The target is a thioesterase domain-containing protein from Penicillium.

Target sequence: MASKSVLEIESLIDNHPMIQDLRKRGKFVEYRGYEDYPQDLREQNLTAGPLTGPQMIPIAPYVFVNQAEKSLVEILYLGNHVSGYPGIIHGGLLATILDEGLGWCCFPFLPGKAGATVALDLQFINPLSTDSYMVLKAQVTSVVERKAFVEGHIETLPENGDPVLIAKARATFVAPRNMKLG

Starting minibinder: GITVTSSDPNTLSITFDEDDLDRVFDEDADDEDLDLLAAYMAFFPFSFFFGPGFDEDNENAQRIIRLFRRLLDR

Backbone model:
């Protein structure tokens, strides 16, 4: 079994030229995903709870937010226990990750700084192998009143060469009106 | 409600009727609206409330958290 340790995973991310460039440019605020969740709700959240662990999602995502551009970059590692077809990451997990990341990208710009997904349009382009890194990139395309339109994709994180496009998404998020302003 | 469609083998579209949104995200939702919320949560995870800028101490956040706890207790 050729699983990577958390230290190995994080070391590769920290030393990757793309991540070093994100940190150097100073336009992004960096944080780790999942860690802001109310604990009892996190326990039941598919990705932040049960799937966080060895051979599944071993690390909390690295997240970089550019508030001026309304864009987000997220880096994860996905192990071999979250496959659909053996050796291939389950498409449903990619869909979940895209829903999460595109939401995180736009929630700061909605009333109440939260939103609910009302549309998620997915296109699966190439398979993503298990035991690999992925990069999600998202961009708010429009915000109108209580509604945000967001697009993004998942790509690979190669040591050399160009990333491979895995999946694309477009989503619409709406801040519910029953949320109290203030 | 929720609609799921596919126009091509490699595409998937999931939508939730916006007109239902305010009923299901209401701390006073009745059992029928909680059933619809449960169906919504089967397709869209909790993460939409816990991203950047989320303030757990916000009164709206607390209302939504209470609603989700009611759903989990069913």
């Amino acid at each position: 079994m050729a699983s990577k340790s958390v230290l190995e995973i994080e070391s590769l991310i920290d030393n990757h030229p793309m991540i070093q460039d994100l940190r150097k440019r100073g336009k992004f605020v960096e944080y780790r995903g999942y860690e802001d969740y109310p604990q009892d709700l996190r326990e039941q959240n598919l990705t932040a709870g049960p799937l966080t662990g060895p051979q599944m999602i071993p690390i909390a995502p690295y997240v970089f937010v550019n508030q001026a551009e309304k864009s987000l970059v997220e880096i994860l590692y996905l192990g071999n226990h979250v496959s659909g077809y053996p050796g291939i990451i389950h498409g449903g997990l990619l869909a979940t990750i895209l829903d999460e990341g595109l939401g995180w990208c736009c929630f700061p710009f909605l009333p109440g700084k939260a939103g609910a997904t009302v549309a998620l349009d997915l296109q699966f382009i190439n398979p993503l192998s298990t035991d690999s890194y992925m990069v999600l990139k998202a961009q708010v395309t429009s915000v109108v009143e209580r509604k945000a339109f967001v697009e993004g994709h998942i790509e690979t994180l190669p040591e050399n060469g160009d990333p491979v496009l895995i999946a694309k998404a477009r989503a619409t998020f709406v801040a519910p009106r029953n949320m109290k302003l203030g | 409600g929720i609609t799921v469609t596919s126009s091509d083998p490699n595409t998937l579209s999931i939508t939730f009727d916006e007109d239902d949104l305010d009923r299901v995200f209401d701390e006073d939702a009745d059992d029928e609206d909680l059933d619809l919320l449960a169906a919504y949560m089967a397709f869209f995870p909790f993460s939409f409330f816990f991203g950047p800028g989320f303030d757990e101490d916000n009164e709206n956040a607390q209302r939504i958290i209470r609603l989700f706890r009611r759903l989990l207790d069913r």

All structures, and all gains or losses in binding, are computed rather than measured.

Is Glu18Lys/Phe44Tyr/Phe46Leu predicted to bind more tightly than the starting design? The binder's Glu18 forms a salt bridge with target Lys147. In the binder's loop, Phe44 rests on target Thr117 and Leu120, while Phe46 grazes target Leu41 and Asn45.

Result: No, far less tightly. No reliable bound arrangement emerges, so contacts cannot identify the culprit.

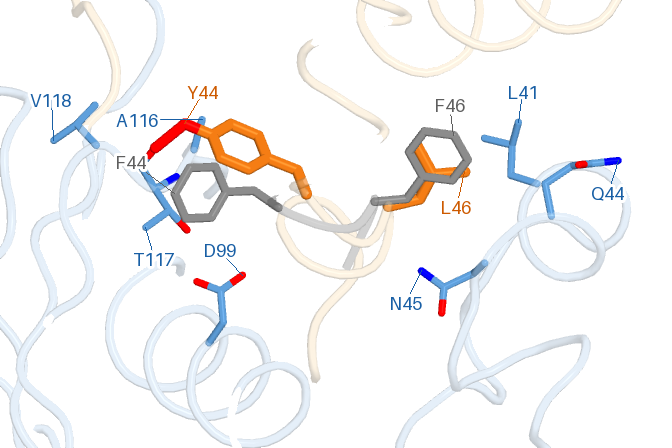
Phe44Tyr and Phe46Leu near target Leu41, Asn45 and Thr117, with old side chains gray, new ones orange and target residues blue. Here and below, any dashes link polar atoms that lie close in one sampled model; a bond that most other predictions lack is treated as absent in the text.

What is the expected outcome of Glu18Arg alone? This first-helix glutamate touches target Val118 as well as pairing with Lys147.

Result: Probably diminished binding, with no dependable placement of the binder. Putting a positive charge beside the target's lysine likely turns attraction into repulsion.

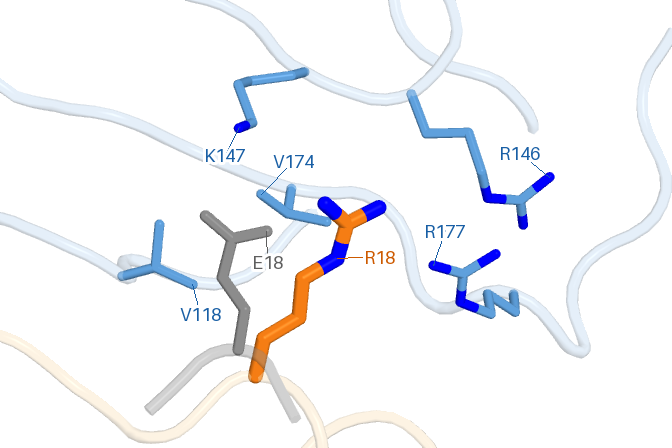
Glu18Arg beside target Val118 and Lys147.

Is Leu21Val modelled as a tighter or looser binder? Leu21, in the same helix, nestles against target Val118, Val174 and Pro176.

Result: Tighter, and it becomes the working design. Valine keeps only the Pro176 contact, but binder Ser47 gains hydrogen bonds to target Glu100 and Trp104. The smaller side chain may let the binder settle differently.

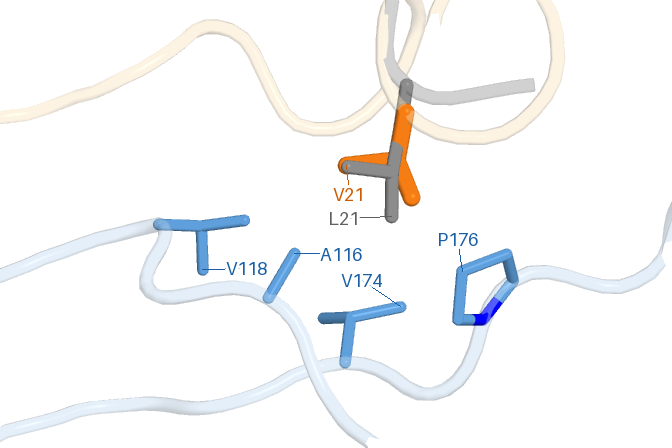
Leu21Val among target Val118, Val174 and Pro176.

Would predicted binding stay the same with Phe49Met/Phe50Pro? In the binder's loop, Phe49 lies against target Ala114 and Gly115, and Phe50 against target Tyr37, Pro38 and Leu41.

Result: No, it would decrease. Methionine only skims target Trp104 and Phe107, proline retains just Tyr37, and binder Ser47 loses its new hydrogen bonds. Removing both rings probably costs too much packing.

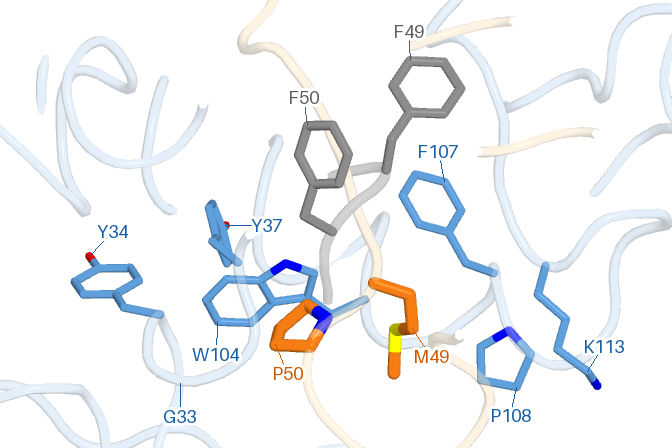
Phe49Met/Phe50Pro near target Tyr37, Trp104 and Phe107, with the old binder overlaid on the new pose.

Is Asp22Tyr/Tyr40Trp predicted to bind more strongly? Binder Asp22 makes a salt bridge and hydrogen bond with target Arg177. Tyr40, in the binder's second helix, hydrogen-bonds to the backbone of target Thr117.

Result: No, it appears to bind much more weakly. The new tyrosine lies against target Val174, Pro176 and Arg177, while tryptophan hardly reaches Thr117. Bulk seems a poor substitute for the lost polar bonds.

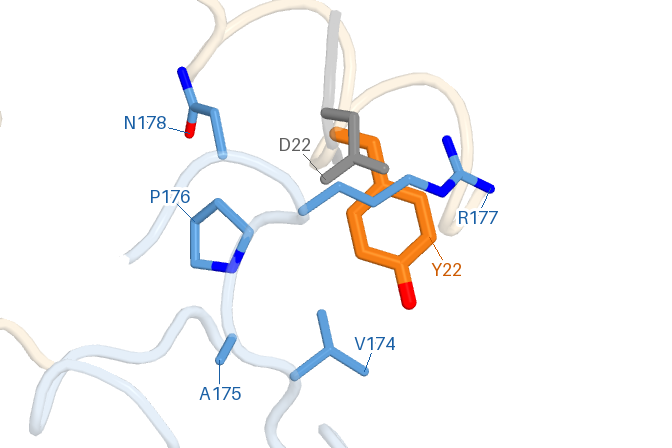
Asp22Tyr beside target Val174, Pro176 and Arg177.

Does Phe44Gln/Phe46Met/Pro52Phe bind more tightly in the prediction? These loop residues touch the target at Thr117 and Leu120, at Leu41 and Asn45, and around Tyr31 and Trp104, respectively.

Result: No, much less tightly, and no convincing complex forms. Lost aromatic packing or lost proline rigidity could each contribute.

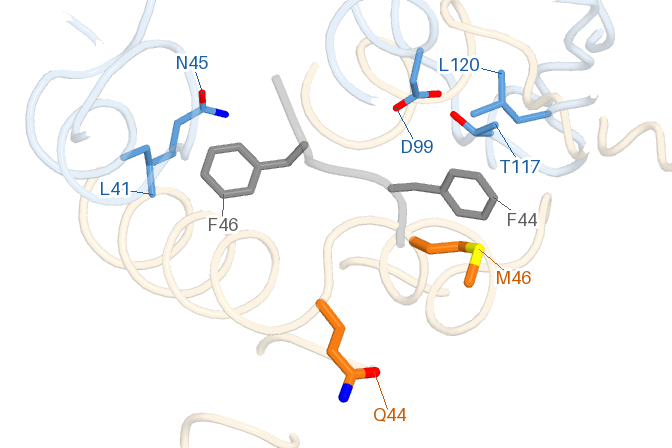
Phe44Gln and Phe46Met overlaid on the earlier pose, near target Leu41, Thr117 and Leu120.

What should we expect from Phe16Tyr? On the binder's second strand, Phe16 touches target Val118 and pairs with its backbone.

Result: Probably diminished binding. Both interactions survive, while binder Ser47 loses its hydrogen bond to target Glu100 and new packing appears elsewhere. The contacts do not clearly explain the hydroxyl's cost.

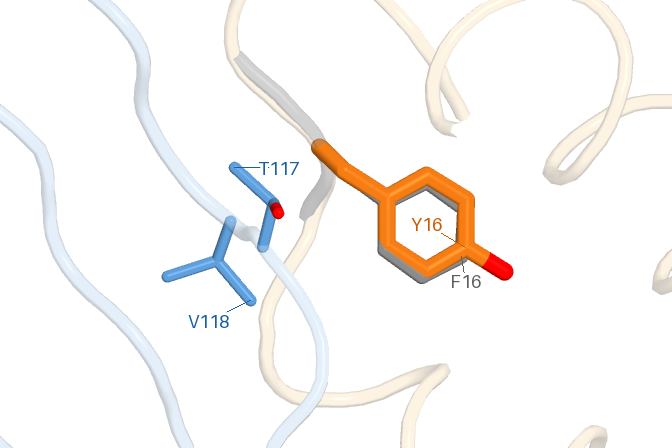
Phe16Tyr beside target Thr117 and Val118.

Relative to the working design, is Phe49Met/Leu72Arg predicted to be tighter or looser? Binder Phe49 contacts target Ala114 and Gly115, and Leu72, in the binder's third helix, touches target Gln44.

Result: Tighter, and both mutations carry forward. Methionine keeps the Ala114 contact, and arginine forms a salt bridge with target Asp40. That charge pairing is a plausible reason, though neither mutation is tested alone.

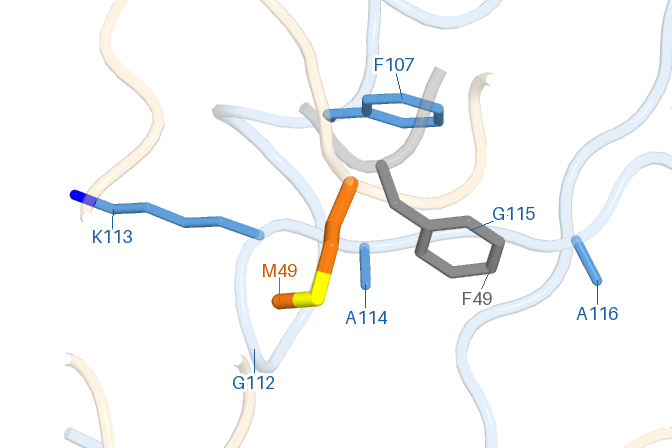
Phe49Met near target Phe107, Ala114 and Gly115.

If Phe46Tyr/Ile65Val were the only difference, would computed binding hold steady? Binder Phe46 now leans on target Glu100, and the third helix's Ile65 on target Pro38 and Leu41.

Result: No, it would fall. Tyrosine hydrogen-bonds to target Leu41's backbone, and valine no longer reaches Pro38. Binder Phe48 also loses its backbone bond to target Gly115, suggesting a displaced loop.

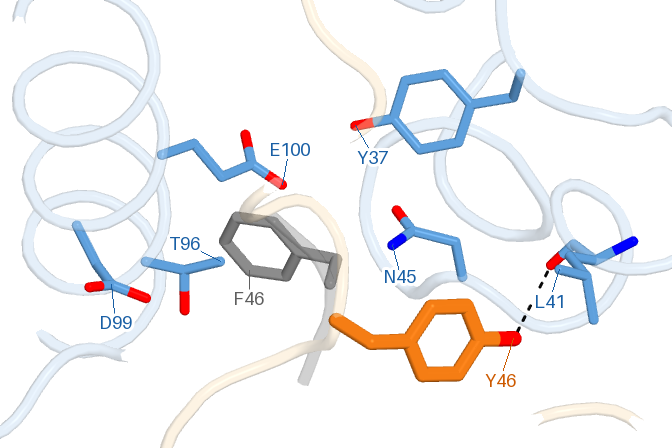
Phe46Tyr near target Leu41 and Glu100.

Is Ser13Thr/Tyr40His/Phe46Gly predicted to bind more strongly? On the binder, strand residue Ser13 hydrogen-bonds to target Asp121, Tyr40 contacts target Ala116 and Thr117, and Phe46 touches target Glu100.

Result: Yes, it appears stronger, and this candidate becomes the working design. Threonine keeps the hydrogen bond and adds packing, histidine preserves tyrosine's contacts, and glycine's backbone bonds to target Asp99. Shedding the ring may let the loop approach more closely, but the credit cannot be divided.

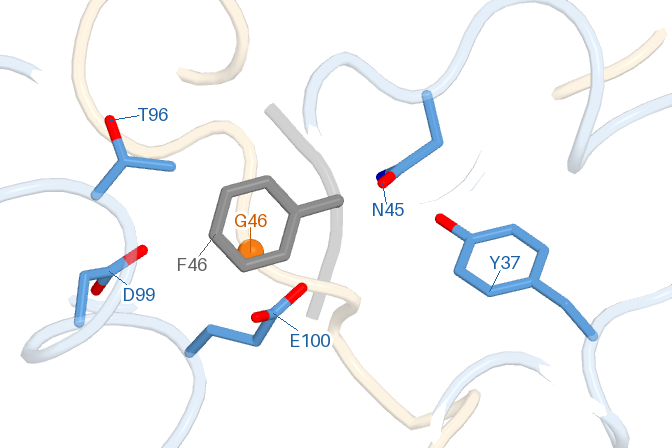
Phe46Gly near target Asp99 and Glu100.

Does Gly51Pro/Glu56Leu tighten modelled binding? In the binder's loop, Gly51 brushes target Asp36 and Trp104, while Glu56 has no consistent partner.

Result: Yes, and both mutations are kept. Proline sits against target Trp104 and Phe107, and leucine against target Pro38. Each supplies nonpolar surface that probably suits those rings.

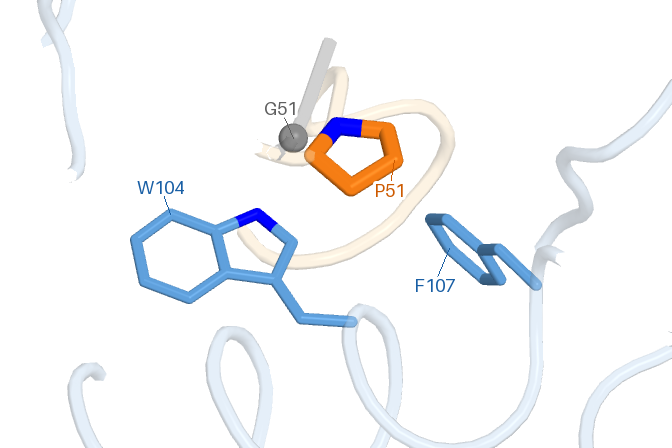
Gly51Pro beside target Trp104 and Phe107.

What is the expected effect of Leu12Ile? This strand leucine meets target Leu122 through both packing and backbone hydrogen bonding.

Result: Probably unchanged binding, so leucine stays. Isoleucine loses the packing but keeps the backbone bond, which may be what matters most here.

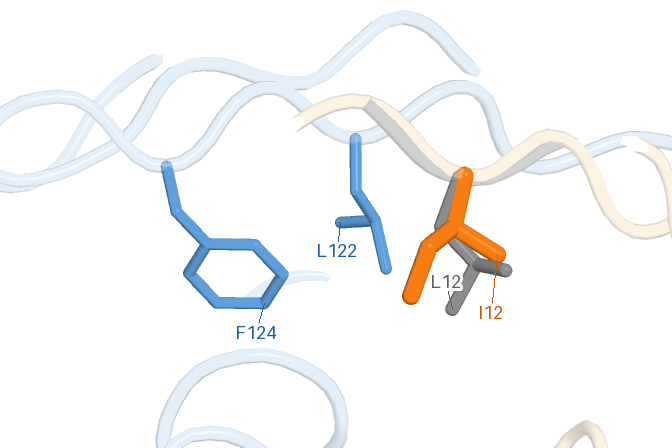
Leu12Ile beside target Leu122 and Phe124.

Does Ser47His make a tighter or looser binder in the model? This loop serine now touches target Ala116 and hydrogen-bonds to Thr117's backbone and side chain.

Result: Looser. Histidine bonds to target Asp99 and Thr117 and reaches Glu100, Phe107 and Phe173, but binder Gly46 loses its bond to Asp99. Despite its new contacts, the ring may crowd the loop.

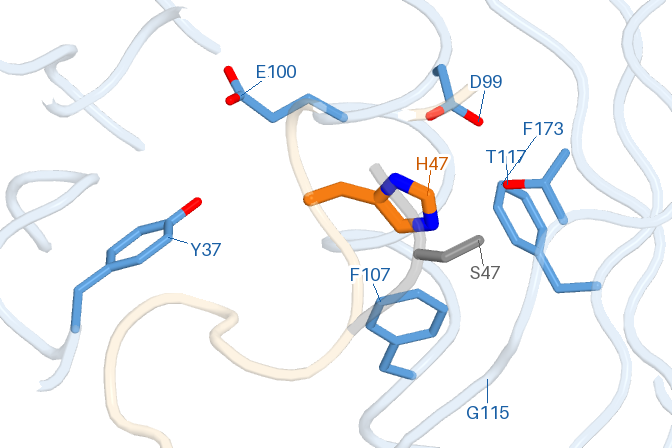
Ser47His near target Asp99, Phe107 and Thr117, with the old binder overlaid on the new pose.

Would Ile14Lys/Asn60Ala/Phe68His leave predicted binding unchanged? Binder Ile14 pairs with target Leu120's backbone. In the binder's third helix, Asn60 hydrogen-bonds to target Lys180's backbone and Phe68 covers target Leu41.

Result: No, it would decrease. Strand pairing and the Leu41 contact persist, but alanine loses Lys180. That loss could be responsible, as could making the other positions more polar.

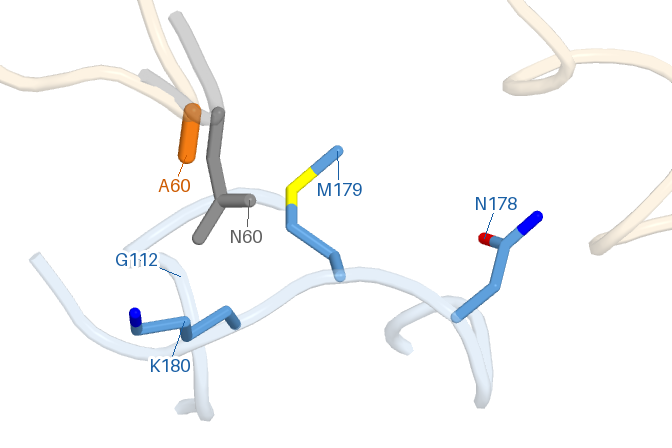
Asn60Ala near target Gly112, Met179 and Lys180.

Is Phe25Asp expected to strengthen binding? Following the binder's first helix, Phe25 rests on target Ala116 and Pro176, its backbone bonded to target Asn178.

Result: No, binding appears far weaker. Aspartate makes only glancing contact with Asn178. A short, charged side chain is probably ill suited to this nonpolar patch.

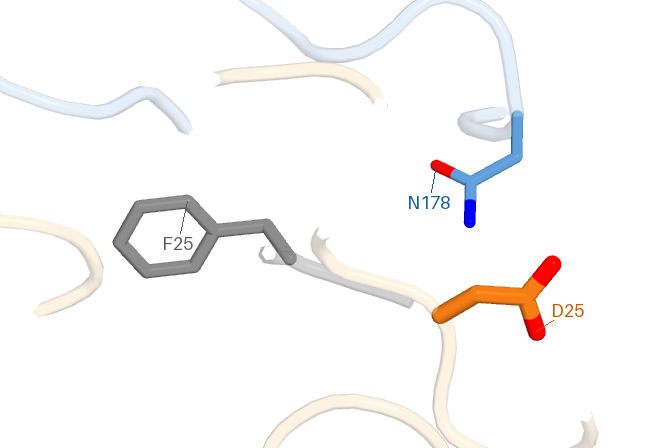
Phe25Asp near target Asn178, with the old binder overlaid on the new pose.

Is Phe54Asn computed to bind more tightly than the working design? This loop phenylalanine lies against target Lys113.

Result: No, about as tightly, and it is not adopted. Asparagine merely grazes target Asp36 and Lys113, suggesting that the ring contributes little.

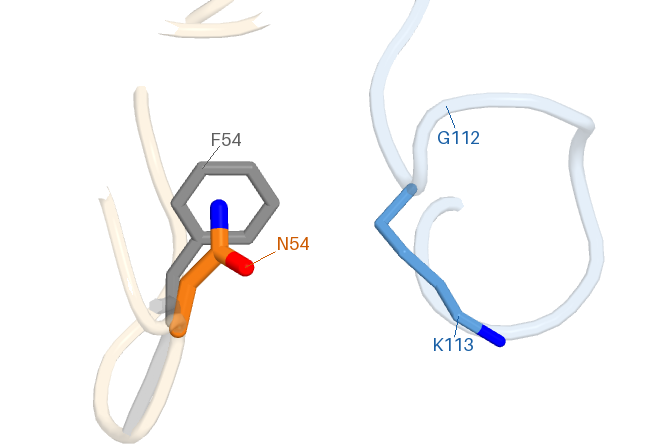
Phe54Asn beside target Gly112 and Lys113.

What outcome is expected for Leu12Pro/Phe44Ile/Arg69Ser? Binder Leu12 pairs with target Leu122, Phe44 covers target Thr117 and Leu120, and the third helix's Arg69 forms a salt bridge with target Asp40.

Result: Probably greatly diminished binding, with no trustworthy docking. Proline lacks the amide hydrogen used in strand pairing, isoleucine lacks the ring, and serine lacks the charge, so any could contribute.

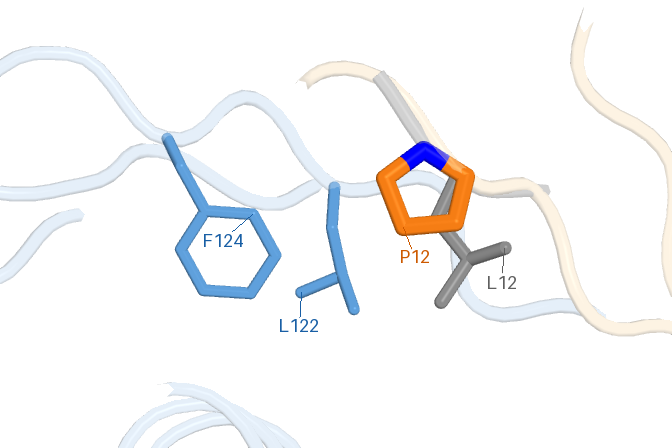
Leu12Pro beside target Leu122 and Phe124.

Is Phe16Met/Phe25Met/Arg72Gln predicted to be tighter or looser? Binder Phe16 pairs with target Val118, Phe25 covers target Ala116 and Pro176, and Arg72 engages target Asp40.

Result: Much looser. Strand pairing survives, but binder Met25 trades target Ala116 for Met179, and glutamine keeps a hydrogen bond to Asp40's backbone without the salt bridge. The missing rings and charge may all matter.

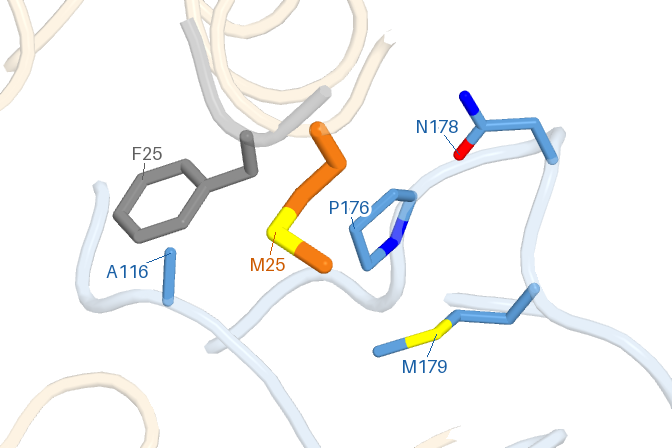
Phe25Met among target Ala116, Pro176 and Met179.

The best design carries Ser13Thr/Leu21Val/Tyr40His/Phe46Gly/Phe49Met/Gly51Pro/Glu56Leu/Leu72Arg and is predicted to bind far better than the start.

Final sequence: GITVTSSDPNTLTITFDEDDVDRVFDEDADDEDLDLLAAHMAFFPGSFMFPPGFDLDNENAQRIIRLFRRLRDR

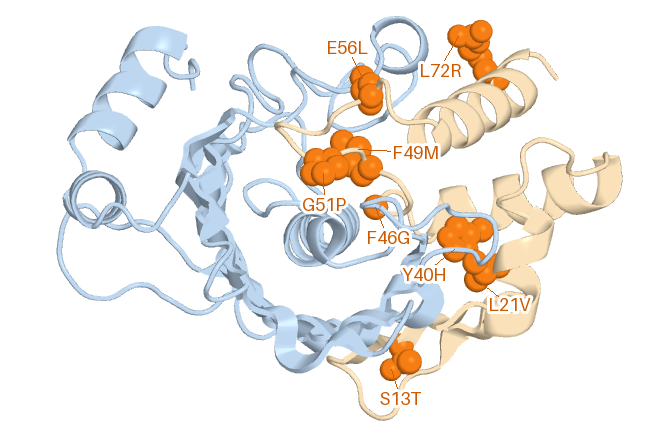
The final complex, with the target pale blue, the binder pale orange and mutated side chains as orange spheres.

The predictions favor a binder whose residues 10 to 16 pair as a strand with target Val118 through Phe124. Leucine or isoleucine serves at binder position 12, proline looks risky there, and position 16 prefers phenylalanine to tyrosine. They also favor complementary charges: binder Glu18 facing target Lys147, Asp22 facing target Arg177, and Arg69 and Arg72 facing target Asp40, although only position 18 is tested alone.

Near target Ala116 and Pro176, the favored binder residues are a compact Val21 and an aromatic Phe25. The binder's long loop does best with small Gly46 and Ser47 making hydrogen bonds, flanked by nonpolar Phe44, Phe48, Met49, Phe50, Pro51, Pro52 and Leu56, though most of that evidence comes from contacts or combined mutations. Position 54 tolerates asparagine. The clearest things to avoid are positive charge at 18, aspartate at 25 and a bulky ring at 47.